User: The target is a bacterial restriction endonuclease: MLRIDTVLTNQELMDVFKCGNAGGMRRSKKTNSLVLIFDHTKHLYDDVWKGDTLHYTGMGAEGEQQLDFQQNKTLVESRTNGVKVHLFEVFEPKKYSYIGEVYLADEPYQEKQKDKNGLLRNVWIFPLKRK

The starting antibody Fv, with each chain numbered sequentially, is: VH: QVQLQQSGAELARPGASVKLSCKASGYTFTIYDTNWVKQRTGQGLEWIGEIIPVINLAYYNEKFKGKATLTADKSSSTAYMQLSSLTSEDSAVYFCTRSSEPGIGSGNYFAYWGQGTLVTVSA VL: QAVVTQESALTTSPGETVTLTCRSSTGAVTSYNYANWVQEKPDHLFTGLIGGASNRVPGVPARFSGSLIGDKAALTITGAQTEDEAIYFCALLIGEDLVFGGGTKLTVL

Predicted complex (target, then binder):
Amino acid sequence: MLRIDTVLTNQELMDVFKCGNAGGMRRSKKTNSLVLIFDHTKHLYDDVWKGDTLHYTGMGAEGEQQLDFQQNKTLVESRTNGVKVHLFEVFEPKKYSYIGEVYLADEPYQEKQKDKNGLLRNVWIFPLKRK
Amino acid sequence: QVQLQQSGAELARPGASVKLSCKASGYTFTIYDTNWVKQRTGQGLEWIGEIIPVINLAYYNEKFKGKATLTADKSSSTAYMQLSSLTSEDSAVYFCTRSSEPGIGSGNYFAYWGQGTLVTVSA
Amino acid sequence: QAVVTQESALTTSPGETVTLTCRSSTGAVTSYNYANWVQEKPDHLFTGLIGGASNRVPGVPARFSGSLIGDKAALTITGAQTEDEAIYFCALLIGEDLVFGGGTKLTVL
Repeated sequence: MLRIDTVLTNQELMDVFKCGNAGGMRRSKKTNSLVLIFDHTKHLYDDVWKGDTLHYTGMGAEGEQQLDFQQNKTLVESRTNGVKVHLFEVFEPKKYSYIGEVYLADEPYQEKQKDKNGLLRNVWIFPLKRK
Repeated sequence: QVQLQQSGAELARPGASVKLSCKASGYTFTIYDTNWVKQRTGQGLEWIGEIIPVINLAYYNEKFKGKATLTADKSSSTAYMQLSSLTSEDSAVYFCTRSSEPGIGSGNYFAYWGQGTLVTVSA
Repeated sequence: QAVVTQESALTTSPGETVTLTCRSSTGAVTSYNYANWVQEKPDHLFTGLIGGASNRVPGVPARFSGSLIGDKAALTITGAQTEDEAIYFCALLIGEDLVFGGGTKLTVL
């Protein structure tokens, strides 16, 4: 089992979790897991720790986000679907620091954030806590 | 059936090195983590370290850093532990163990055990 | 130096319920310590019983259960059998290290 603060390359992360090579929310059916990336080096999403709770922005770079879209749905259902959710943070390019397993601690909510084109839109926010 | 077949007993001199093997069968070696455990005669258990075979990443008990080196060969489904600079304190039975579930978030470290390898260090 | 402490010995009888405990010098045992329970029989026959405090290894008899009770991890054998006479080790994840307790010798008379 990965220890907290273990640093992986992208390839090592893919090899351990059997997931894809890109994106902030990476599903793996082989390991029945969802890998979340909080990348501090990129500013497309306004992910933020508020105390012990990570407010994680869902998928959708442009326009209104949908709660039932792709891995947003996987995450909202994670309380009951048996999928284990793992968090990595990137503080330096190409270095993925393992934060641990997380869980959906509260109901997702909407807020307005700018999309990649600077246009204000509703996004879904997932409140996550470390297990 | 999950099986962990360990290499045979070792007789070594002080200052030598030995390399123990743990051959996995009955499961996909690269998706489970392997732990190594030491038991001296009449003593309890000591955790040595854990290897994540798919990326050859090891975690060590501080006591065993510099003593033990853990590696894995994916092509042969075999985990290895090398013990260096042997002393009489290294005389023990050494076990490899496997988790019960794939190596993410389960917390089941010691589900399945090899038969043990006796290492004897004597002048 | 984290120390994991277990009872050194316990005696029970066939059909009785017995509980073994596992405590940490660093504080209360929680789900984040991922308590593991392991059985040792002669000659060095080790069998994993419980991991993640309560998750039974496939094939382990249902009479073995794991839980967190107060500040400790616990292994409960409900309806002990003569073949349950063994040494039982717990292990806790403390920081990055797995730390074994000293083991409990269970006698079934």

Model: None of these binders has been made or assayed, so all structures and effects on binding are predictions.

User: What does heavy V54F/Y59Q do?

Model: Heavy Val54 rests on target Asp15 and Val16. Heavy Tyr59 lies against target Leu2 and Arg3, hydrogen-bonding to Thr6 and the Arg3 backbone. Predicted binding is sharply reduced, so the starting design remains the parent. No reliable pose emerges; crowding at 54 or loss of the ring at 59 could be responsible.

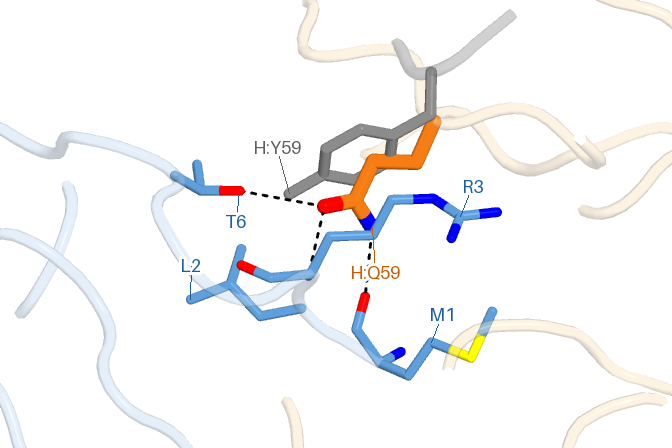
Heavy Y59Q beside target Leu2, Arg3 and Thr6, with the old side chain gray, the new one orange and the target blue. Each close-up shows one of several predicted models, with close polar atoms joined by dashes; the text counts only contacts that most of the models share.

User: What about light Y32R?

Model: Light Tyr32 touches target Lys131 and hydrogen-bonds to its backbone and that of Arg130. The modelled interaction gets stronger, and this mutant becomes the parent. Arginine keeps only the Lys131 contacts. Since that residue ends the target chain, a positive charge may suit its terminal carboxylate.

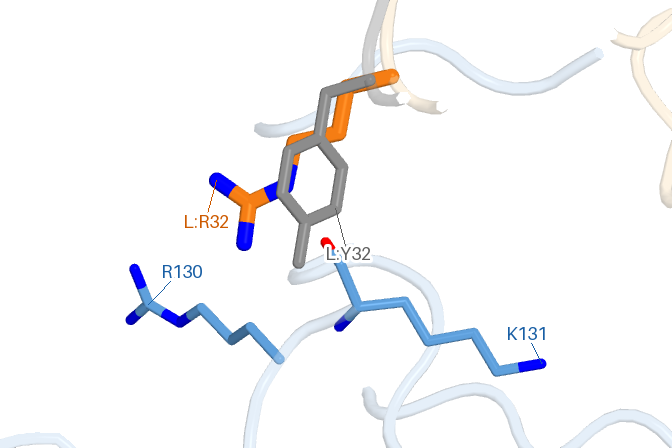
Light Y32R near target Arg130 and Lys131.

User: And heavy E50T/I55N?

Model: Heavy Glu50 forms a salt bridge with target Arg3 and a hydrogen bond to the Met1 backbone, while heavy Ile55 leans on target Glu12 and Val16. The mutant underperforms badly in silico and is dropped. Its placement is uncertain, but losing either the charge pair or the hydrophobic contact could be costly.

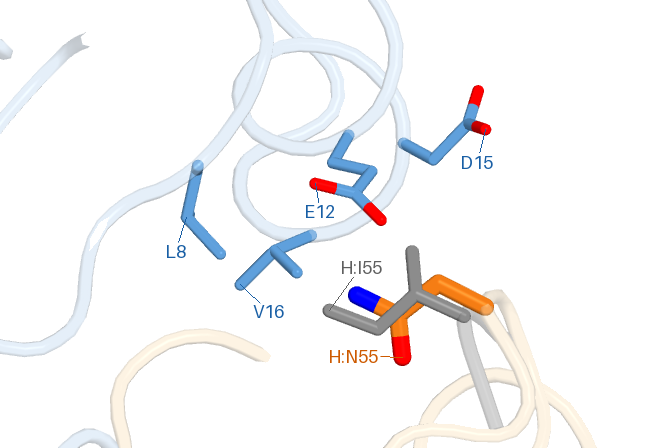
Heavy I55N, overlaid on the parent's pose, near target Glu12 and Val16.

User: How does heavy I104V fare?

Model: In the parent, heavy Ile104 contacts target Val16, Phe17 and His86, and its backbone hydrogen-bonds to that histidine. Predicted binding is essentially unchanged, so the parent stays. Valine trades target Val16 for Met1 and Leu2 and keeps the rest, suggesting that a smaller branched side chain also fits.

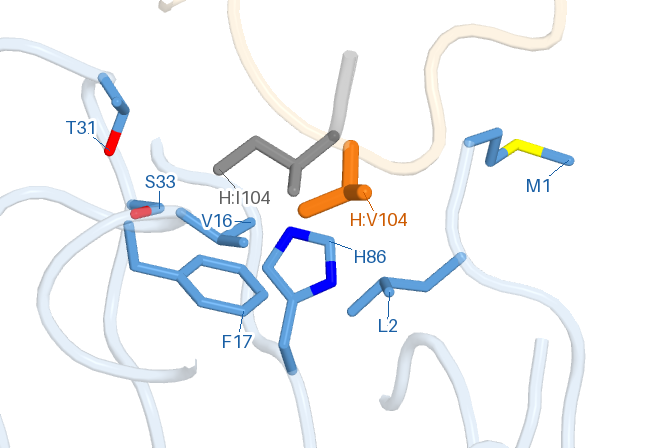
Heavy I104V among target Met1, Leu2, Val16, Phe17 and His86.

User: What happens with heavy D33V?

Model: Heavy Asp33 hydrogen-bonds to the backbone of target Met1. The modelled interaction gets much weaker, and aspartate is retained. The mutant has no dependable pose. Valine's side chain cannot make that bond, so a polar partner for the target's amino terminus probably matters.

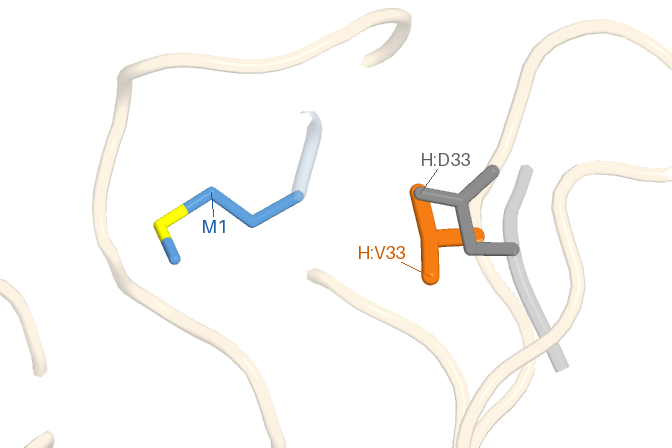
Heavy D33V next to target Met1.

User: And heavy L57V/Y59F?

Model: Heavy Leu57 only grazes target Leu2, Thr6 and Leu8, whereas heavy Tyr59 bonds to target Arg3 and Thr6. This pair is discarded, with predicted binding greatly reduced. The new contacts cannot be read with confidence. Phenylalanine's lack of a hydroxyl is a plausible cause, though the substitution at 57 may contribute.

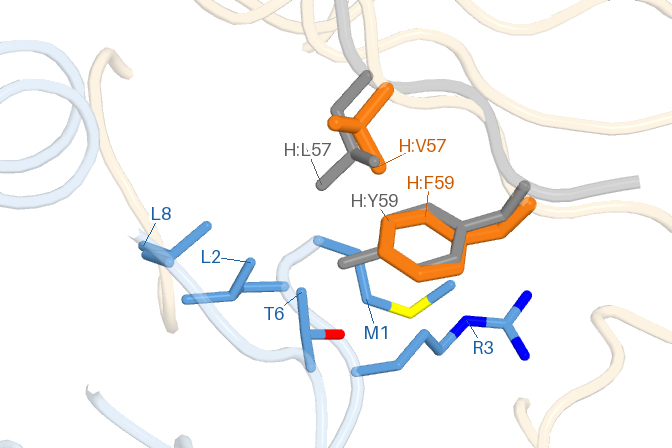
Heavy L57V/Y59F with target Leu2, Arg3, Thr6 and Leu8.

User: What of heavy I55L/Y59W?

Model: Heavy Ile55 meets target Glu12 and Val16, and heavy Tyr59 meets target Leu2, Arg3 and Thr6. In silico the mutant falls far below the parent, which stays. Both new residues preserve the packing, and heavy Ile31 gains contact with target Lys18, but the tyrosine's hydrogen bonds disappear. That points to its hydroxyl again, although none of these mutants changes position 59 alone.

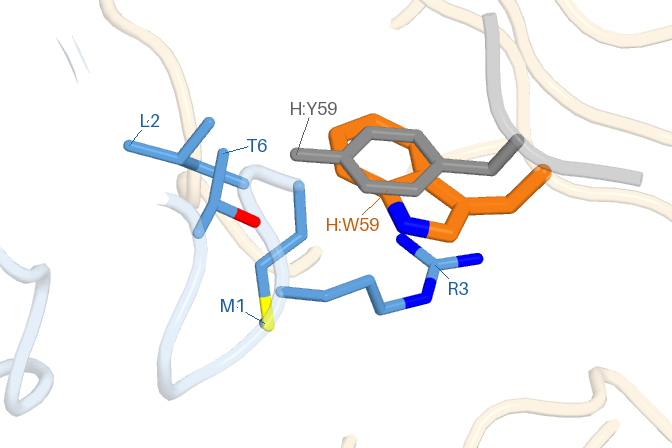
Heavy Y59W beside target Leu2, Arg3 and Thr6.

User: How about heavy E50L/I55Y?

Model: Heavy Glu50 holds target Met1 and Arg3, and heavy Ile55 sits on the target helix bearing Glu12 and Val16. A far weaker modelled interaction rules this mutant out. With no trustworthy pose, the cause is open: leucine cannot form the salt bridge, and tyrosine may fit the helix poorly.

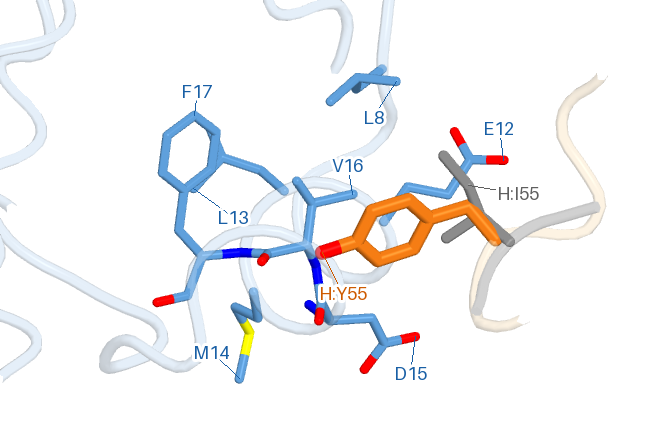
Heavy I55Y, superimposed on the parent's pose, by target Glu12, Asp15 and Val16.

User: What does heavy T34M/Y109F do?

Model: Heavy Thr34 has no consistent target contact, and heavy Tyr109 presses on target Met1. The mutant outperforms the parent in silico and replaces it. Heavy Phe109 still meets Met1, while heavy Met34 stays off the target. A less polar ring may suit the target's methionine, or heavy Met34 may support its own loop; their effects cannot be separated.

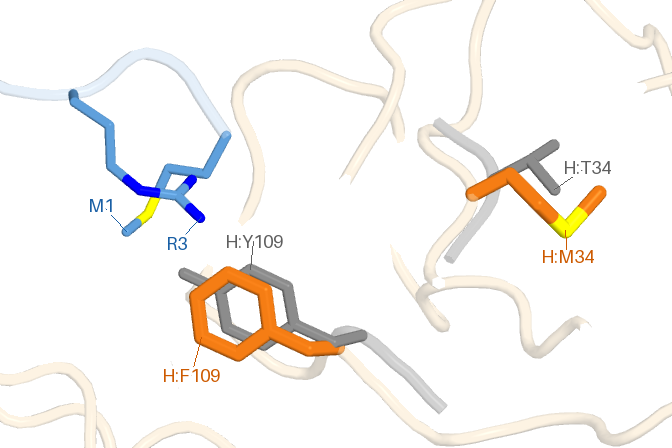
Heavy T34M/Y109F with target Met1 and Arg3.

User: And heavy I31D/light D97E?

Model: Neither original residue steadily touches the target. Predicted binding is improved, and both substitutions carry forward. Heavy Asp31 brushes target Lys18, light Glu97 makes no lasting contact, and heavy Tyr59 loses its packing against target Leu2. Attraction to the lysine might help, but so slight a contact explains little.

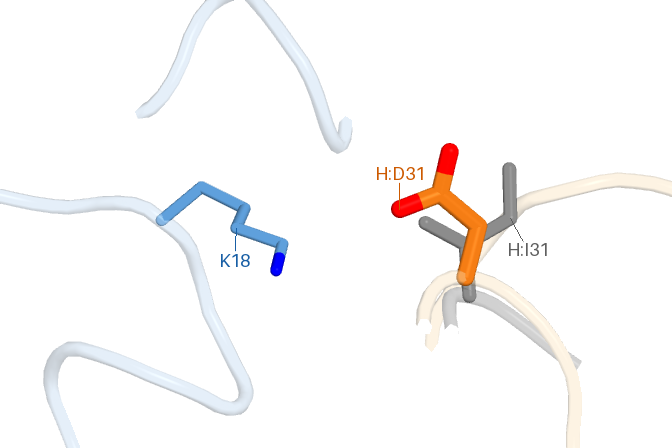
Heavy I31D near target Lys18.

User: What about heavy A58T/light E96S?

Model: Heavy Ala58 makes no regular contact. Light Glu96 lies against target Arg3 and hydrogen-bonds to it through its own backbone. The modelled interaction stays about level, so the parent is kept. Serine preserves both contacts, and light Leu93 now packs against Arg3 too. A backbone bond presumably has little need of glutamate's charge.

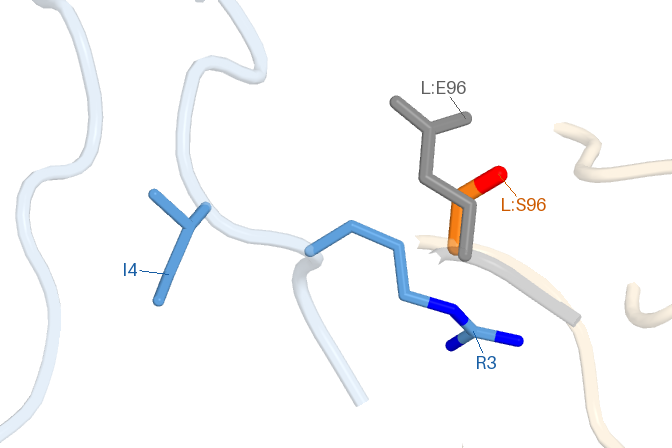
Light E96S beside target Arg3 and Ile4.

User: How does heavy V54L/I104H compare?

Model: Heavy Val54 touches target Asp15 and Val16, and heavy Ile104 covers target Val16, Phe17 and His86. Predicted binding is reduced, and neither substitution is kept. Leucine retains valine's contacts, and light Leu93 gains target Arg3. Histidine adds a backbone-to-backbone bond with target Leu2 but gives up Phe17 and His86. Losing that aromatic patch may be the cost, though extra bulk at 54 could also matter.

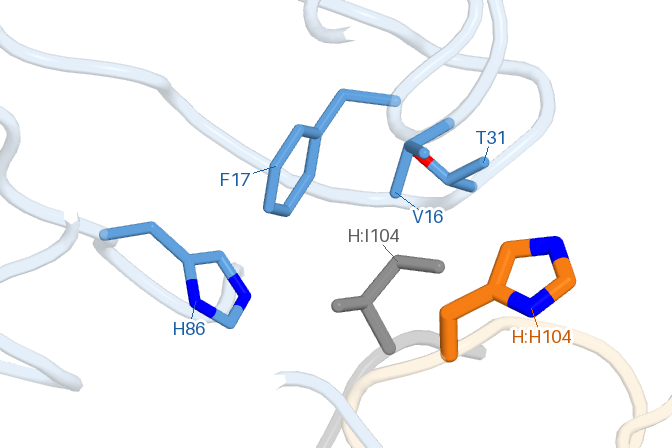
Heavy I104H with target Val16, Phe17 and His86.

User: And heavy I104V/S106D?

Model: Heavy Ile104 occupies that same patch, while heavy Ser106 has no stable contact. The mutant roughly matches the parent in silico and is set aside. Valine holds target Phe17 and His86, which may be enough, and aspartate just reaches target Lys84. Heavy Tyr59 picks up target Leu2, and light Leu93 target Arg3, without evident benefit.

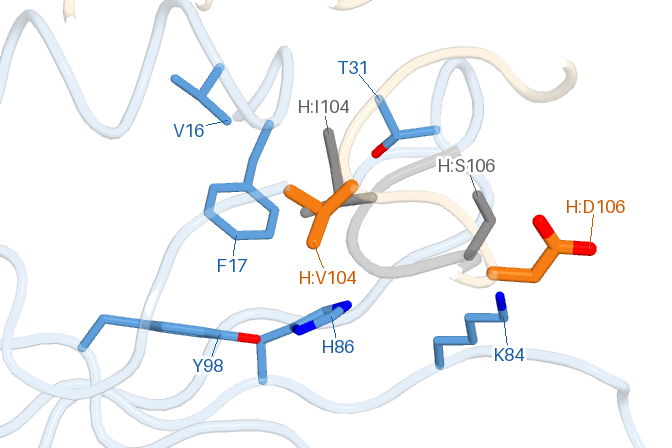
Heavy I104V/S106D near target Phe17, Lys84 and His86.

User: What happens with heavy S106D/light E96S?

Model: Of the two, only light Glu96 steadily engages the target, at Arg3. Predicted binding is about unchanged, and the parent stands. Serine keeps the Arg3 contacts, joined by light Leu93. The aspartate skims target Lys84, probably too loosely for the opposite charges to count.

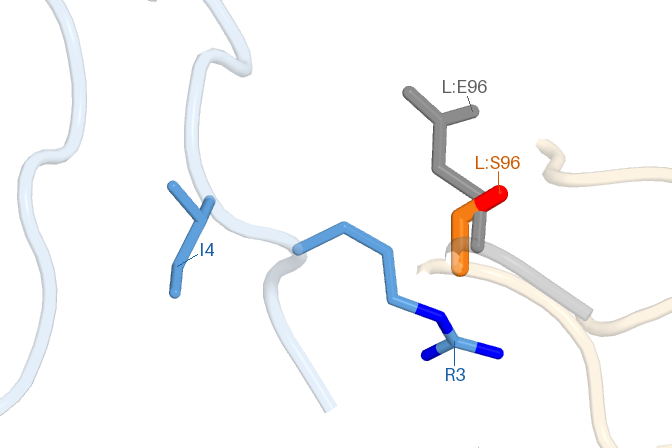
Light E96S next to target Arg3 and Ile4.

User: What about light S31T?

Model: Light Ser31 has no persistent target contact. The modelled interaction hardly shifts, so serine stays. Threonine does not engage the target either, which likely explains the result, although heavy Tyr59 regains target Leu2.

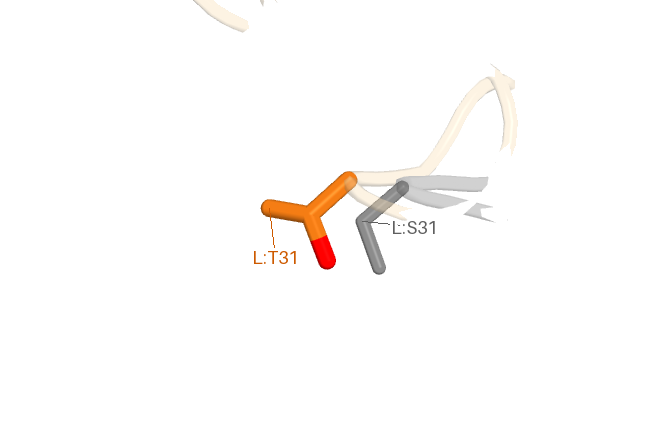
Light S31T, with no target residue close enough to show.

User: And heavy V54Y/light L93T?

Model: Heavy Val54 sits on target Asp15 and Val16, and light Leu93 lightly touches target Met1 and Arg3. The mutant underperforms by a wide margin in silico and is rejected. Tyrosine keeps only Asp15 and threonine loses steady contact, while heavy Tyr59 recovers target Leu2. Every larger residue tried at 54 accompanies a loss, suggesting limited room, but each comes with a second substitution.

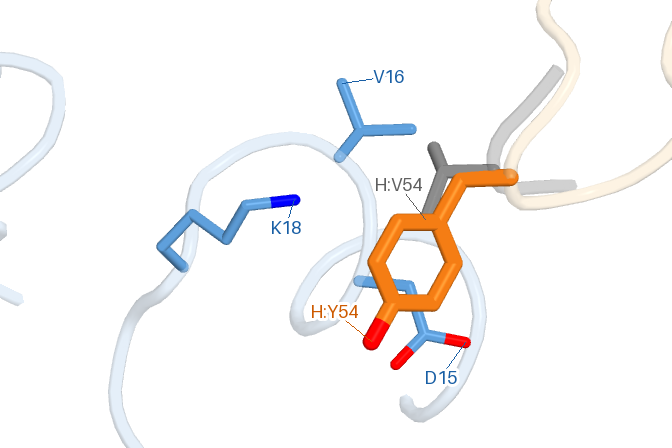
Heavy V54Y by target Asp15, Val16 and Lys18.

User: Which design is best overall?

Model: The one carrying heavy I31D/T34M/Y109F and light Y32R/D97E. Its predicted binding is greatly improved over the start, and its interface is confidently modelled: VH: QVQLQQSGAELARPGASVKLSCKASGYTFTDYDMNWVKQRTGQGLEWIGEIIPVINLAYYNEKFKGKATLTADKSSSTAYMQLSSLTSEDSAVYFCTRSSEPGIGSGNFFAYWGQGTLVTVSA VL: QAVVTQESALTTSPGETVTLTCRSSTGAVTSRNYANWVQEKPDHLFTGLIGGASNRVPGVPARFSGSLIGDKAALTITGAQTEDEAIYFCALLIGEELVFGGGTKLTVL

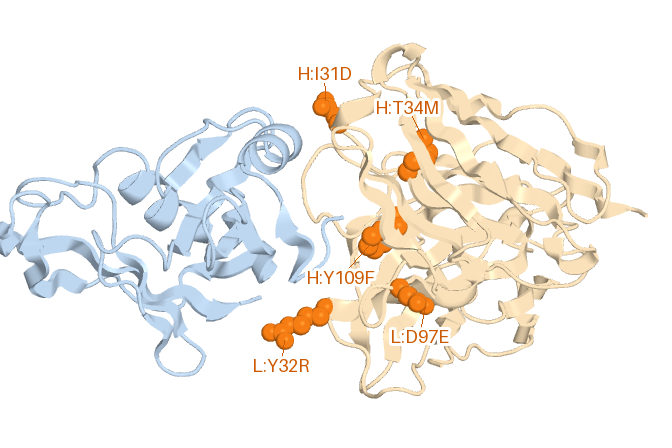
The final complex, with the target pale blue, the binder pale orange and side chains that differ from the start as orange spheres.

User: What does this target want from a binder?

Model: The predictions favor a polar grip on its amino-terminal segment: acidic heavy Asp33 and Glu50 for the target's Met1 backbone, Glu50 also for target Arg3, and heavy Tyr59 for hydrogen bonds to target Arg3 and Thr6. Of these, only Asp33 is probed alone. Nearby, heavy Phe109 and light Tyr34 set aromatic rings against target Met1, and heavy Ile52 meets target Leu2.

Around target Val16 and Phe17, they favor compact, branched hydrophobic residues: heavy Val54, Ile55 and either isoleucine or valine at 104. At target Lys131, arginine is preferred over tyrosine at light 32. Light 31 and 96 and heavy 58 and 106 tolerate the substitutions tried. The changes to avoid appear to be removing the acids at heavy 33 and 50, replacing heavy Tyr59, and adding bulk against the target helix.